User: The target is a STAS/SEC14 domain-containing protein from Sphingomonas.

Target sequence: MTLIPIADDPAFAAGIDPATRRLDFALFGHWDLPTVTRFETAIRATVARLPSLGIRPGDQVALFDTTRFTVQSPDVLAALGRIASDPRVTSRRIALVLASALLRMQAKRAMPHLAFFDSRDAALGWLAGNEPPPA

Starting nanobody, numbered sequentially along the chain: QVQLQESGGGLVQAGGSLRLSCAASGRSISEFGMGWFRQAPGKEREFVAAISWIEGSTNYADSVKGRFTISRDNAKNTVYLQMNSLKPEDTAVYYCAAREFGTRPGEYDYWGQGTQVTVSS

Predicted complex (target, then binder):
Amino acid sequence: MTLIPIADDPAFAAGIDPATRRLDFALFGHWDLPTVTRFETAIRATVARLPSLGIRPGDQVALFDTTRFTVQSPDVLAALGRIASDPRVTSRRIALVLASALLRMQAKRAMPHLAFFDSRDAALGWLAGNEPPPA
Amino acid sequence: QVQLQESGGGLVQAGGSLRLSCAASGRSISEFGMGWFRQAPGKEREFVAAISWIEGSTNYADSVKGRFTISRDNAKNTVYLQMNSLKPEDTAVYYCAAREFGTRPGEYDYWGQGTQVTVSS
């Protein structure tokens, strides 16, 4: 086992794979703003664990599995966009795995600097630095 | 793949106690959220107890609160269900289950074969 669990919330899970210096998140369902607040707390806790694992904050990569995440309200997307741009929690590369064309459109508008993938395998390959960013 | 094998079931008088064990092989239980479910004949399987991979996070069905305790021992790769003050309505096959990181809470990916618990009056 290589994944270190950080959070197990009804709306999301968070963990660290120290072998690949990767943060893993899985997002579920339809969120409200209190849920975004709990998620931000979990991200901060995840990043805060990095030094104890020998990982300089910012050197890590991040994978967000949003395949079970539904269409979100504008308020939630704006709040998530602010988190995605926060230098205190940012990662060297950030990949989203999505199943919904509509969610993909929302995410691209709110967080255009992230990389978007249809599969976990493609995302993991890109996070390892093996492929160029998607066009 | 993780394989789960329950043990410790049996016949016990009402008011008695049993401890169920769920031994895992193939992967470490530290990778999973773990749970216990039960099914009486002719009834749907129902939730009994869960323990998150996050330390100290447990949940119980109302019908077993205060009587049952779920715990895990990562070194032995085993999950336990301590059942006290047993009642005839606790009679069922008890199943251990494991949930992957990224599986929705309440959903489980791997299941044991079950162990019978029979509580006589």
């Amino acid at each position: 086992m290589t994944l270190i669990p950080i959070a197990d919330d009804p709306a999301f899970a968070a963990g660290i794979d120290p072998a690949t210096r990767r943060l893993d998140f899985a997002l579920f369902g339809h969120w409200d703003l209190p849920t975004v607040t709990r998620f931000e707390t979990a991200i901060r806790a995840t990043v805060a664990r990095l030094p104890s694992l020998g990982i300089r904050p910012g050197d890590q990569v991040a994978l967000f599995d949003t395949t079970r995440f539904t269409v979100q309200s504008p308020d939630v997307l704006a709040a998530l966009g602010r988190i995605a741009s926060d230098p205190r929690v940012t990662s060297r590369r950030i990949a989203l795995v999505l199943a919904s064309a509509l969610l993909r459109m929302q995410a691209k508008r709110a967080m255009p600097h992230l990389a978007f993938f249809d599969s976990r395998d493609a995302a993991l390959g890109w996070l390892a630095g093996n492929e160029p960013p998607p066009a | 793949q993780v394989q789960l094998q329950e043990s410790g079931g049996g016949l016990v008088q009402a008011g008695g106690s049993l401890r169920l064990s769920c031994a895992a092989s193939g992967r470490s239980i530290s990778e999973f959220g773990m749970g216990w479910f039960r099914q009486a004949p002719g009834k749907e399987r129902e939730f009994v107890a869960a323990i998150s991979w996050i330390e100290g996070s447990t949940n119980y069905a109302d019908s077993v609160k205060g009587r049952f305790t779920i715990s895990r021992d990562n070194a032995k790769n085993t999950v336990y269900l301590q059942m006290n003050s047993l009642k005839p309505e606790d009679t069922a096959v008890y199943y251990c289950a494991a949930r992957e990181f990224g599986t929705r809470p309440g959903e489980y990916d791997y299941w044991g074969q079950g162990t019978q618990v029979t509580v006589s009056s």

Reply: All structures and outcomes here come from computation, so "better" and "worse" refer to predicted interfaces and never to measured affinities.

User: Is the nanobody's S52G mutant a weaker or stronger partner for the target?

Reply: Weaker, the predictions suggest. S52, in the binder's CDR2 loop, hydrogen-bonds to the target's D8. Glycine has no hydroxyl to offer that carboxylate, a likely reason why the mutant cannot be placed reliably on the target. The starting design stays.

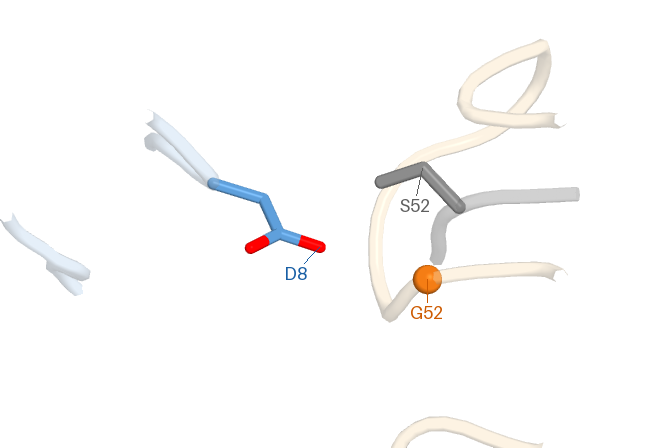
S52G beside the target's D8, with the old side chain in gray, the new one in orange and target residues in blue. Dashes in these pictures mark polar contacts in a single prediction; only those that persist from model to model count as bonds in the text.

User: If we swap in I54Y, does the binder hold onto the target any differently?

Reply: Yes, it is predicted to lose much of its hold. I54, also in CDR2, rests against the target's strand residues P5, I6 and A7. With tyrosine, no dependable binding position emerges. This patch may suit a compact hydrocarbon better than a long ring with a polar tip.

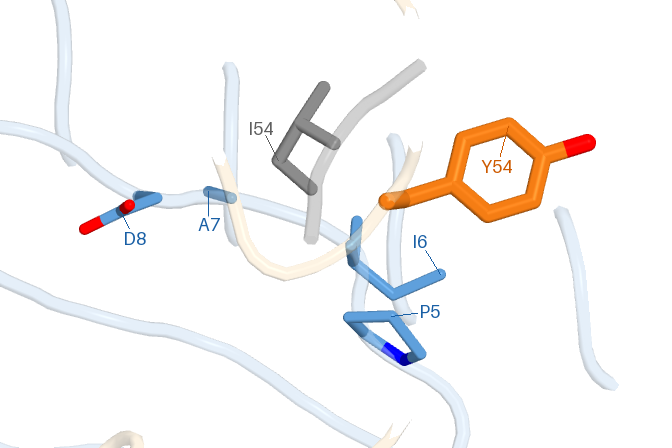
I54Y, laid onto the earlier design's pose, with target residues P5, I6, A7 and D8.

User: How does G102E affect the thermodynamic favourability of binding?

Reply: It is essentially unaffected in the prediction. G102, in CDR3, only grazes the target's A26, F28 and R68. The new glutamate hydrogen-bonds to R68 through its own backbone, but forms no salt bridge despite the opposite charges. The edit is not kept.

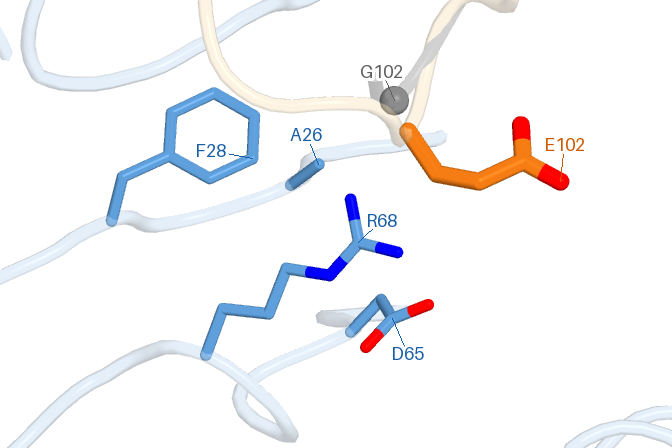
G102E with target residues A26, F28, D65 and R68.

User: Does S52R weaken or strengthen binding?

Reply: It weakens predicted binding. Arginine could in principle pair with the target's D8, but replacing the serine that bonds to D8 leaves the complex poorly defined. A long side chain may not fit where a short hydroxyl does, so S52 stays.

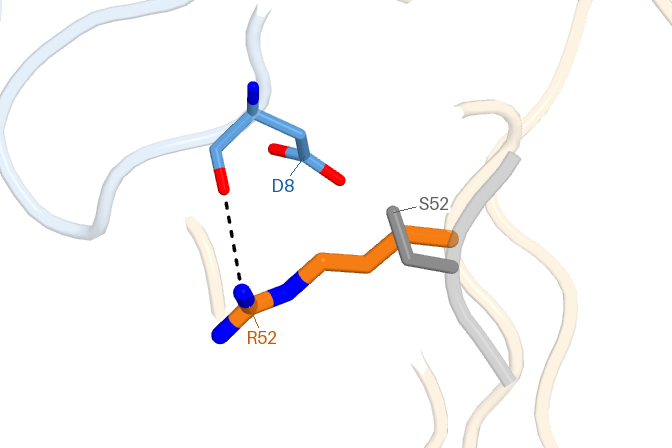
S52R beside the target's D8.

User: Is S30D worth synthesizing if my goal is tighter binding?

Reply: Probably not, as predicted binding looks unchanged. Position 30, in CDR1, makes no lasting contact with the target as either serine or aspartate, so the added charge has no evident partner.

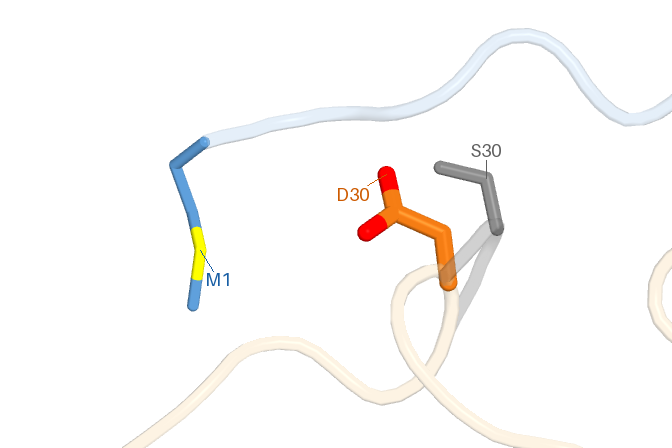
S30D with the target's M1.

User: Is I54K+F101L a weaker or stronger partner?

Reply: Far weaker, according to the prediction. I54 covers the target's P5, I6 and A7, while F101 in CDR3 lies against its L3, A13, A14, D24 and F25. The mutant charges one nonpolar side chain and shrinks the other, and its placement becomes uncertain. Either edit, or both, could be responsible.

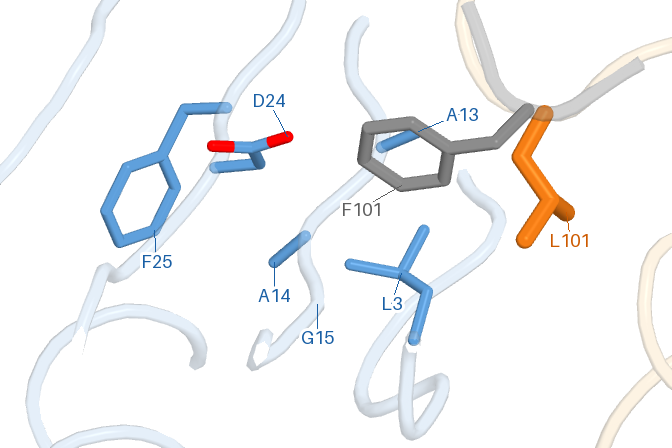
F101L, laid onto the earlier design's pose, with target residues L3, A13, A14, G15, D24 and F25.

User: With P105L swapped in, does the binder hold on any differently?

Reply: Not really; the predicted hold is much as before. P105, in CDR3, touches the target's loop residues P10 and F28. Leucine meets D9 and P10 instead, and the binder's R104 gains a hydrogen bond to the backbone of P10. The contacts shift without a net benefit, so proline stays.

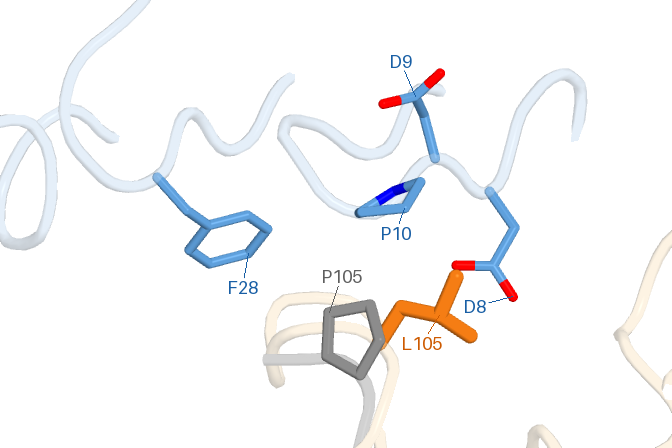
P105L with target residues D8, D9, P10 and F28.

User: What does I54D do to the favourability of binding?

Reply: Predicted favourability goes down, and the binder no longer settles into a clear position. Aspartate replaces isoleucine's nonpolar contact with the target's P5, I6 and A7 by a negative charge close to its D8. Together with the tyrosine result, this suggests that the spot favors an aliphatic side chain.

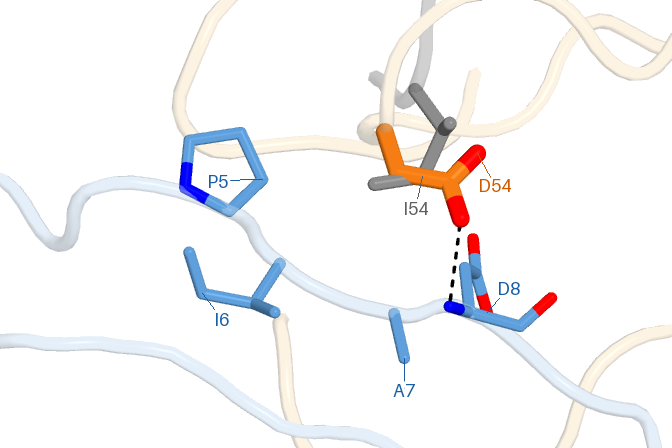
I54D with target residues P5, I6, A7 and D8.

User: Does W53F+E100R weaken or strengthen binding?

Reply: It strengthens predicted binding and becomes the best design so far. In CDR2, F53 lies against the target's P5 and D8, just as W53 does. Position 100 in CDR3 has no persistent target contact before or after its charge reversal. The contacts do not explain the gain, and this mutant alone cannot separate the edits. Both carry forward.

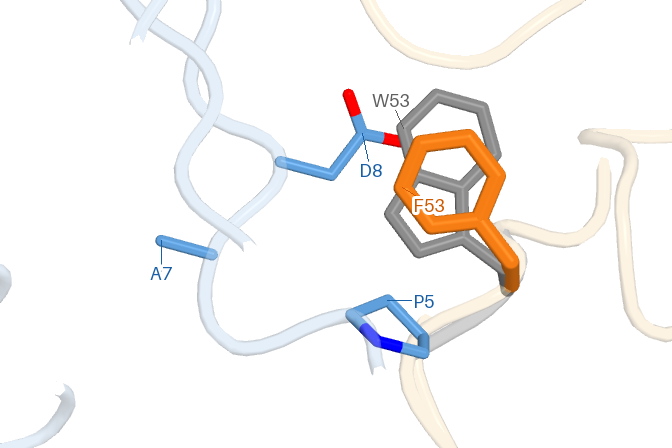
W53F with target residues P5, A7 and D8.

User: Is adding S52K to that design worthwhile for tighter binding?

Reply: No, it is expected to bind worse. Serine's hydrogen bond to the target's D8 gives way to one from lysine to the D8 backbone. Lysine also leans against D8, and the binder's F53 bonds to D8 through its own backbone. However, the binder's I54 loses contact with P5 and D8. As with arginine, extra length may be the problem, here by displacing a neighbour.

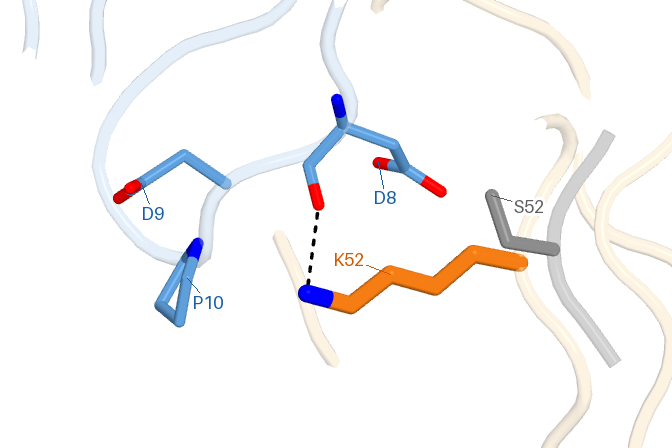
S52K with target residues D8, D9 and P10.

User: Is S52D+R99N a weaker or stronger partner than the best design so far?

Reply: Much weaker, by prediction, with no trustworthy arrangement of the complex. Both original residues engage the target's D8, S52 by a hydrogen bond and R99, in CDR3, by a salt bridge. The mutant brings a like charge toward D8 and removes an opposite one. Both changes are plausibly harmful, though their shares are unknown.

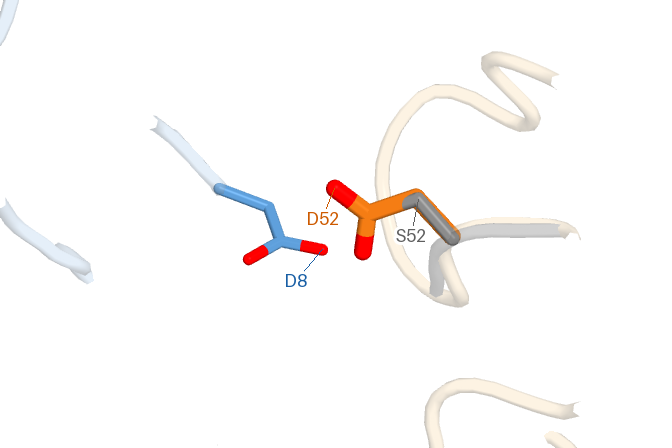
S52D, laid onto the earlier design's pose, beside the target's D8.

User: If we swap in R99K, does the hold change?

Reply: Yes, the predicted hold drops sharply. Lysine keeps the positive charge, yet the well-defined complex with its salt bridge to the target's D8 is no longer recovered. Charge alone seems insufficient. Arginine reaches farther, and its flat guanidinium can offer a carboxylate paired hydrogen bonds, which may be what this site needs.

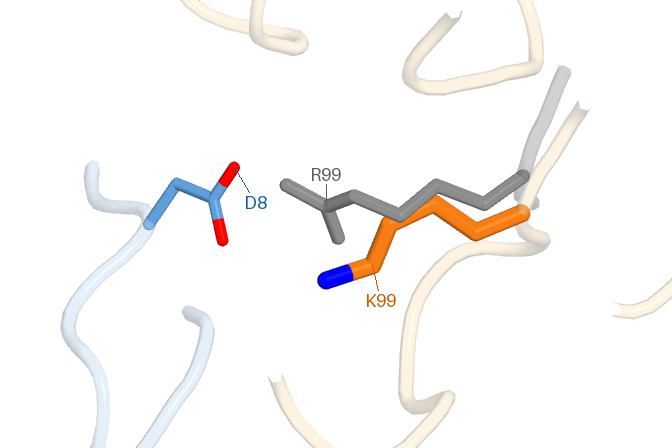
R99K beside the target's D8.

User: How is the favourability of binding affected by R27T?

Reply: It goes up in the prediction, making this the best design so far. Neither arginine nor threonine at this CDR1 position keeps any regular contact with the target. Nearby, the binder's E31 gains a hydrogen bond to the backbone of the target's L3. The benefit may be indirect, perhaps through how the loop sits. T27 carries forward.

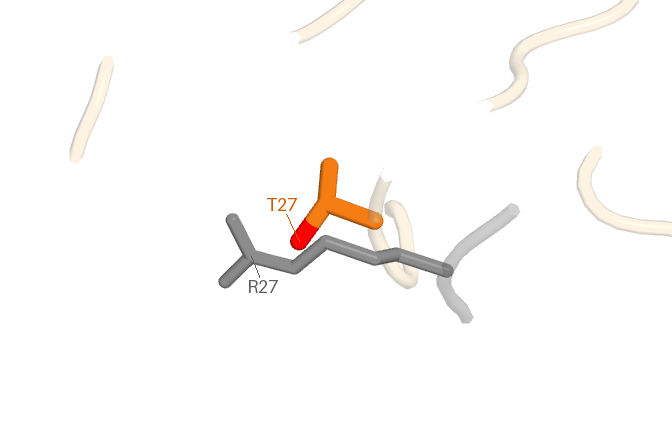
R27T, with no target residue close enough to be drawn.

User: Does S52T+F53W weaken or strengthen binding?

Reply: It greatly weakens predicted binding, and the binder's position becomes doubtful. S52 touches and hydrogen-bonds to the target's D8, while F53 rests on P5 and D8. Threonine keeps a hydroxyl but adds a methyl group, and tryptophan enlarges the adjacent ring. Crowding around D8 is plausible, but neither edit can be singled out here.

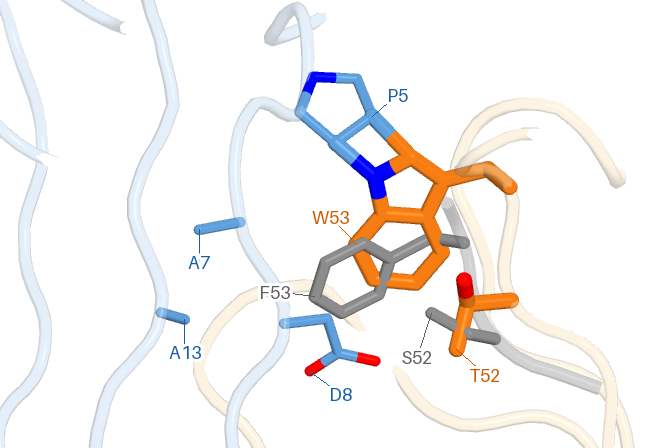
S52T+F53W with target residues P5, A7, D8 and A13.

User: Is E31V worth synthesizing if I want tighter binding?

Reply: Yes, likely so: predicted binding improves, and this is now the best design so far. E31, in CDR1, touches the target's L3 and hydrogen-bonds to its backbone. Valine gives up the bond but keeps the contact. A small hydrophobic side chain probably suits leucine better than a carboxylate, which is costly to pull out of water. V31 carries forward.

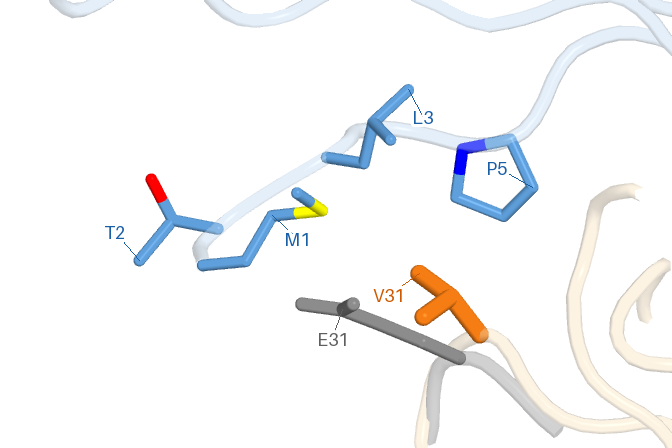
E31V with target residues M1, T2, L3 and P5.

User: Is F101V a weaker or stronger partner?

Reply: It is predicted to be far weaker. In the best design so far, F101 spreads across the target's A13, A14, G15 and D24. Valine meets L3 and P5 instead. The binder's V31 picks up the target's T2 and P5, but S52 no longer nestles against D8. Small alanine and glycine residues leave room for a broad ring, and valine seems too short to fill it.

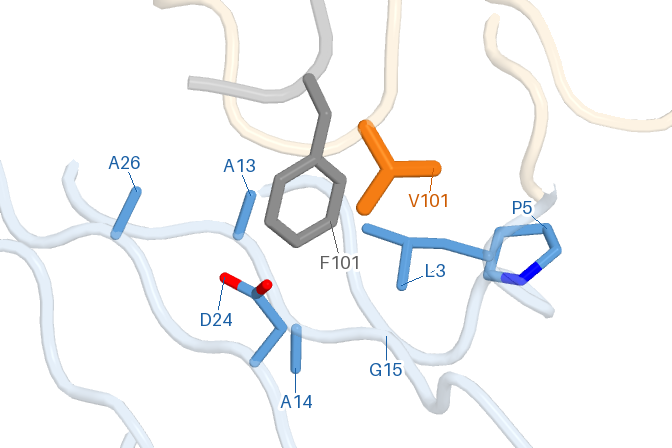
F101V with target residues L3, P5, A13, A14, G15, D24 and A26.

User: If we swap in F53W by itself, does the binder hold on any differently?

Reply: Yes, its predicted hold loosens. Tryptophan keeps phenylalanine's contacts with the target's P5 and D8, reaches A13 and hydrogen-bonds to the backbone of A7. These extra contacts do not account for a loss, though the larger ring may fit less comfortably. Because the binder's R100 is unchanged here, the result suggests that W53F contributes to the gain from W53F+E100R.

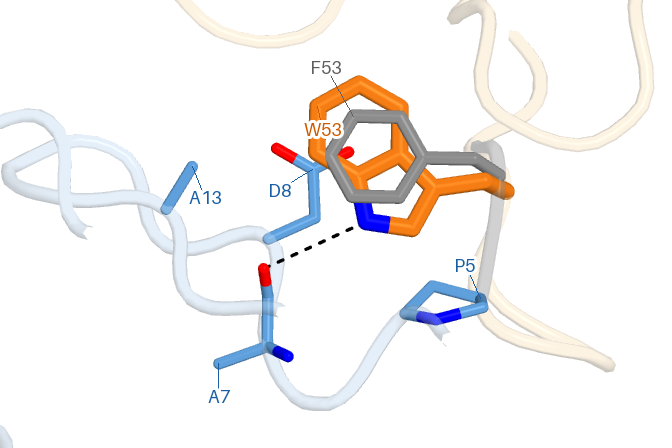
F53W with target residues P5, A7, D8 and A13.

User: How does P105S affect the favourability of binding?

Reply: Predicted favourability stays about level. Proline's contacts with the target's P10 and F28 give way to serine's light brush with D8 and P10. As with leucine here, the binder's R104 gains a hydrogen bond to the P10 backbone, which may offset the loss. The edit is not kept.

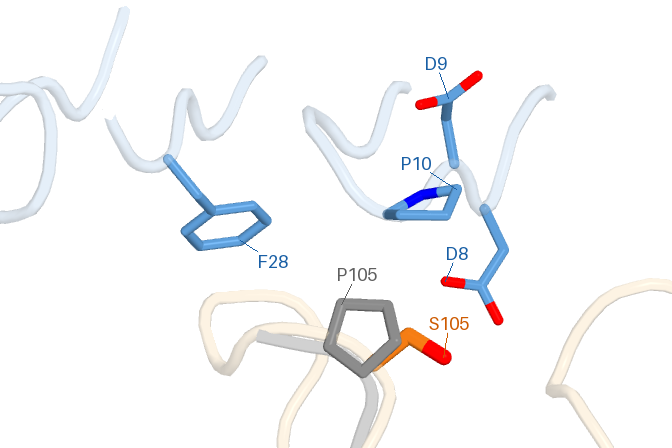
P105S with target residues D8, D9, P10 and F28.

User: Which design is best overall?

Reply: It is the one carrying R27T+E31V+W53F+E100R. It is predicted to bind far better than the starting nanobody, and its interface is modelled with confidence.

Final sequence: QVQLQESGGGLVQAGGSLRLSCAASGTSISVFGMGWFRQAPGKEREFVAAISFIEGSTNYADSVKGRFTISRDNAKNTVYLQMNSLKPEDTAVYYCAARRFGTRPGEYDYWGQGTQVTVSS

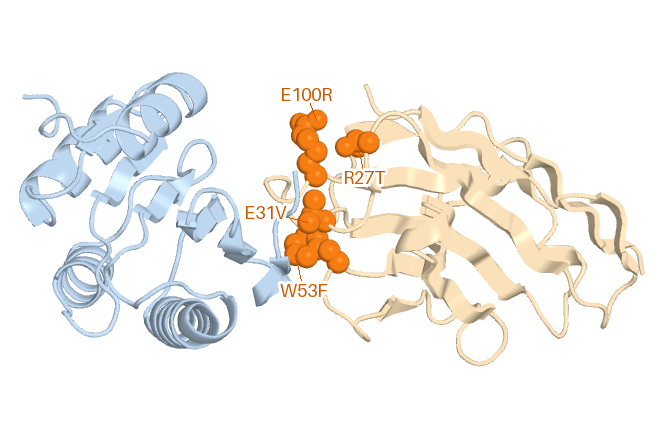
The whole final complex, with the target in pale blue, the binder in pale orange and the side chains that differ from the start as orange spheres.

User: What does this target want from a binder?

Reply: The predictions favor precise polar partners for the target's D8, surrounded by well-fitted nonpolar side chains. The binder's S52 supplies a small hydroxyl, and R99 a salt bridge for which lysine is no substitute. Along the target's P5 to D8 stretch, they favor phenylalanine at binder position 53 and aliphatic isoleucine at 54. The binder's F101 provides a broad ring over the target's A13, A14, G15 and D24, and V31 a small hydrophobic partner for its L3.

The binder's R104 and P105 meet the target's F28, and P105 also meets P10, but position 105 tolerates change, as do 30 and 102. Away from direct contact, T27 is favored over arginine, while R100 is retained without evidence of its own effect.

The predictions argue against removing or lengthening the binder's side chain at 52, enlarging the ring at 53, putting tyrosine or a charge at 54, replacing R99 or shrinking F101. An extra hydrogen bond is not enough reason to keep an edit, since the fit of the surrounding side chains appears to matter more.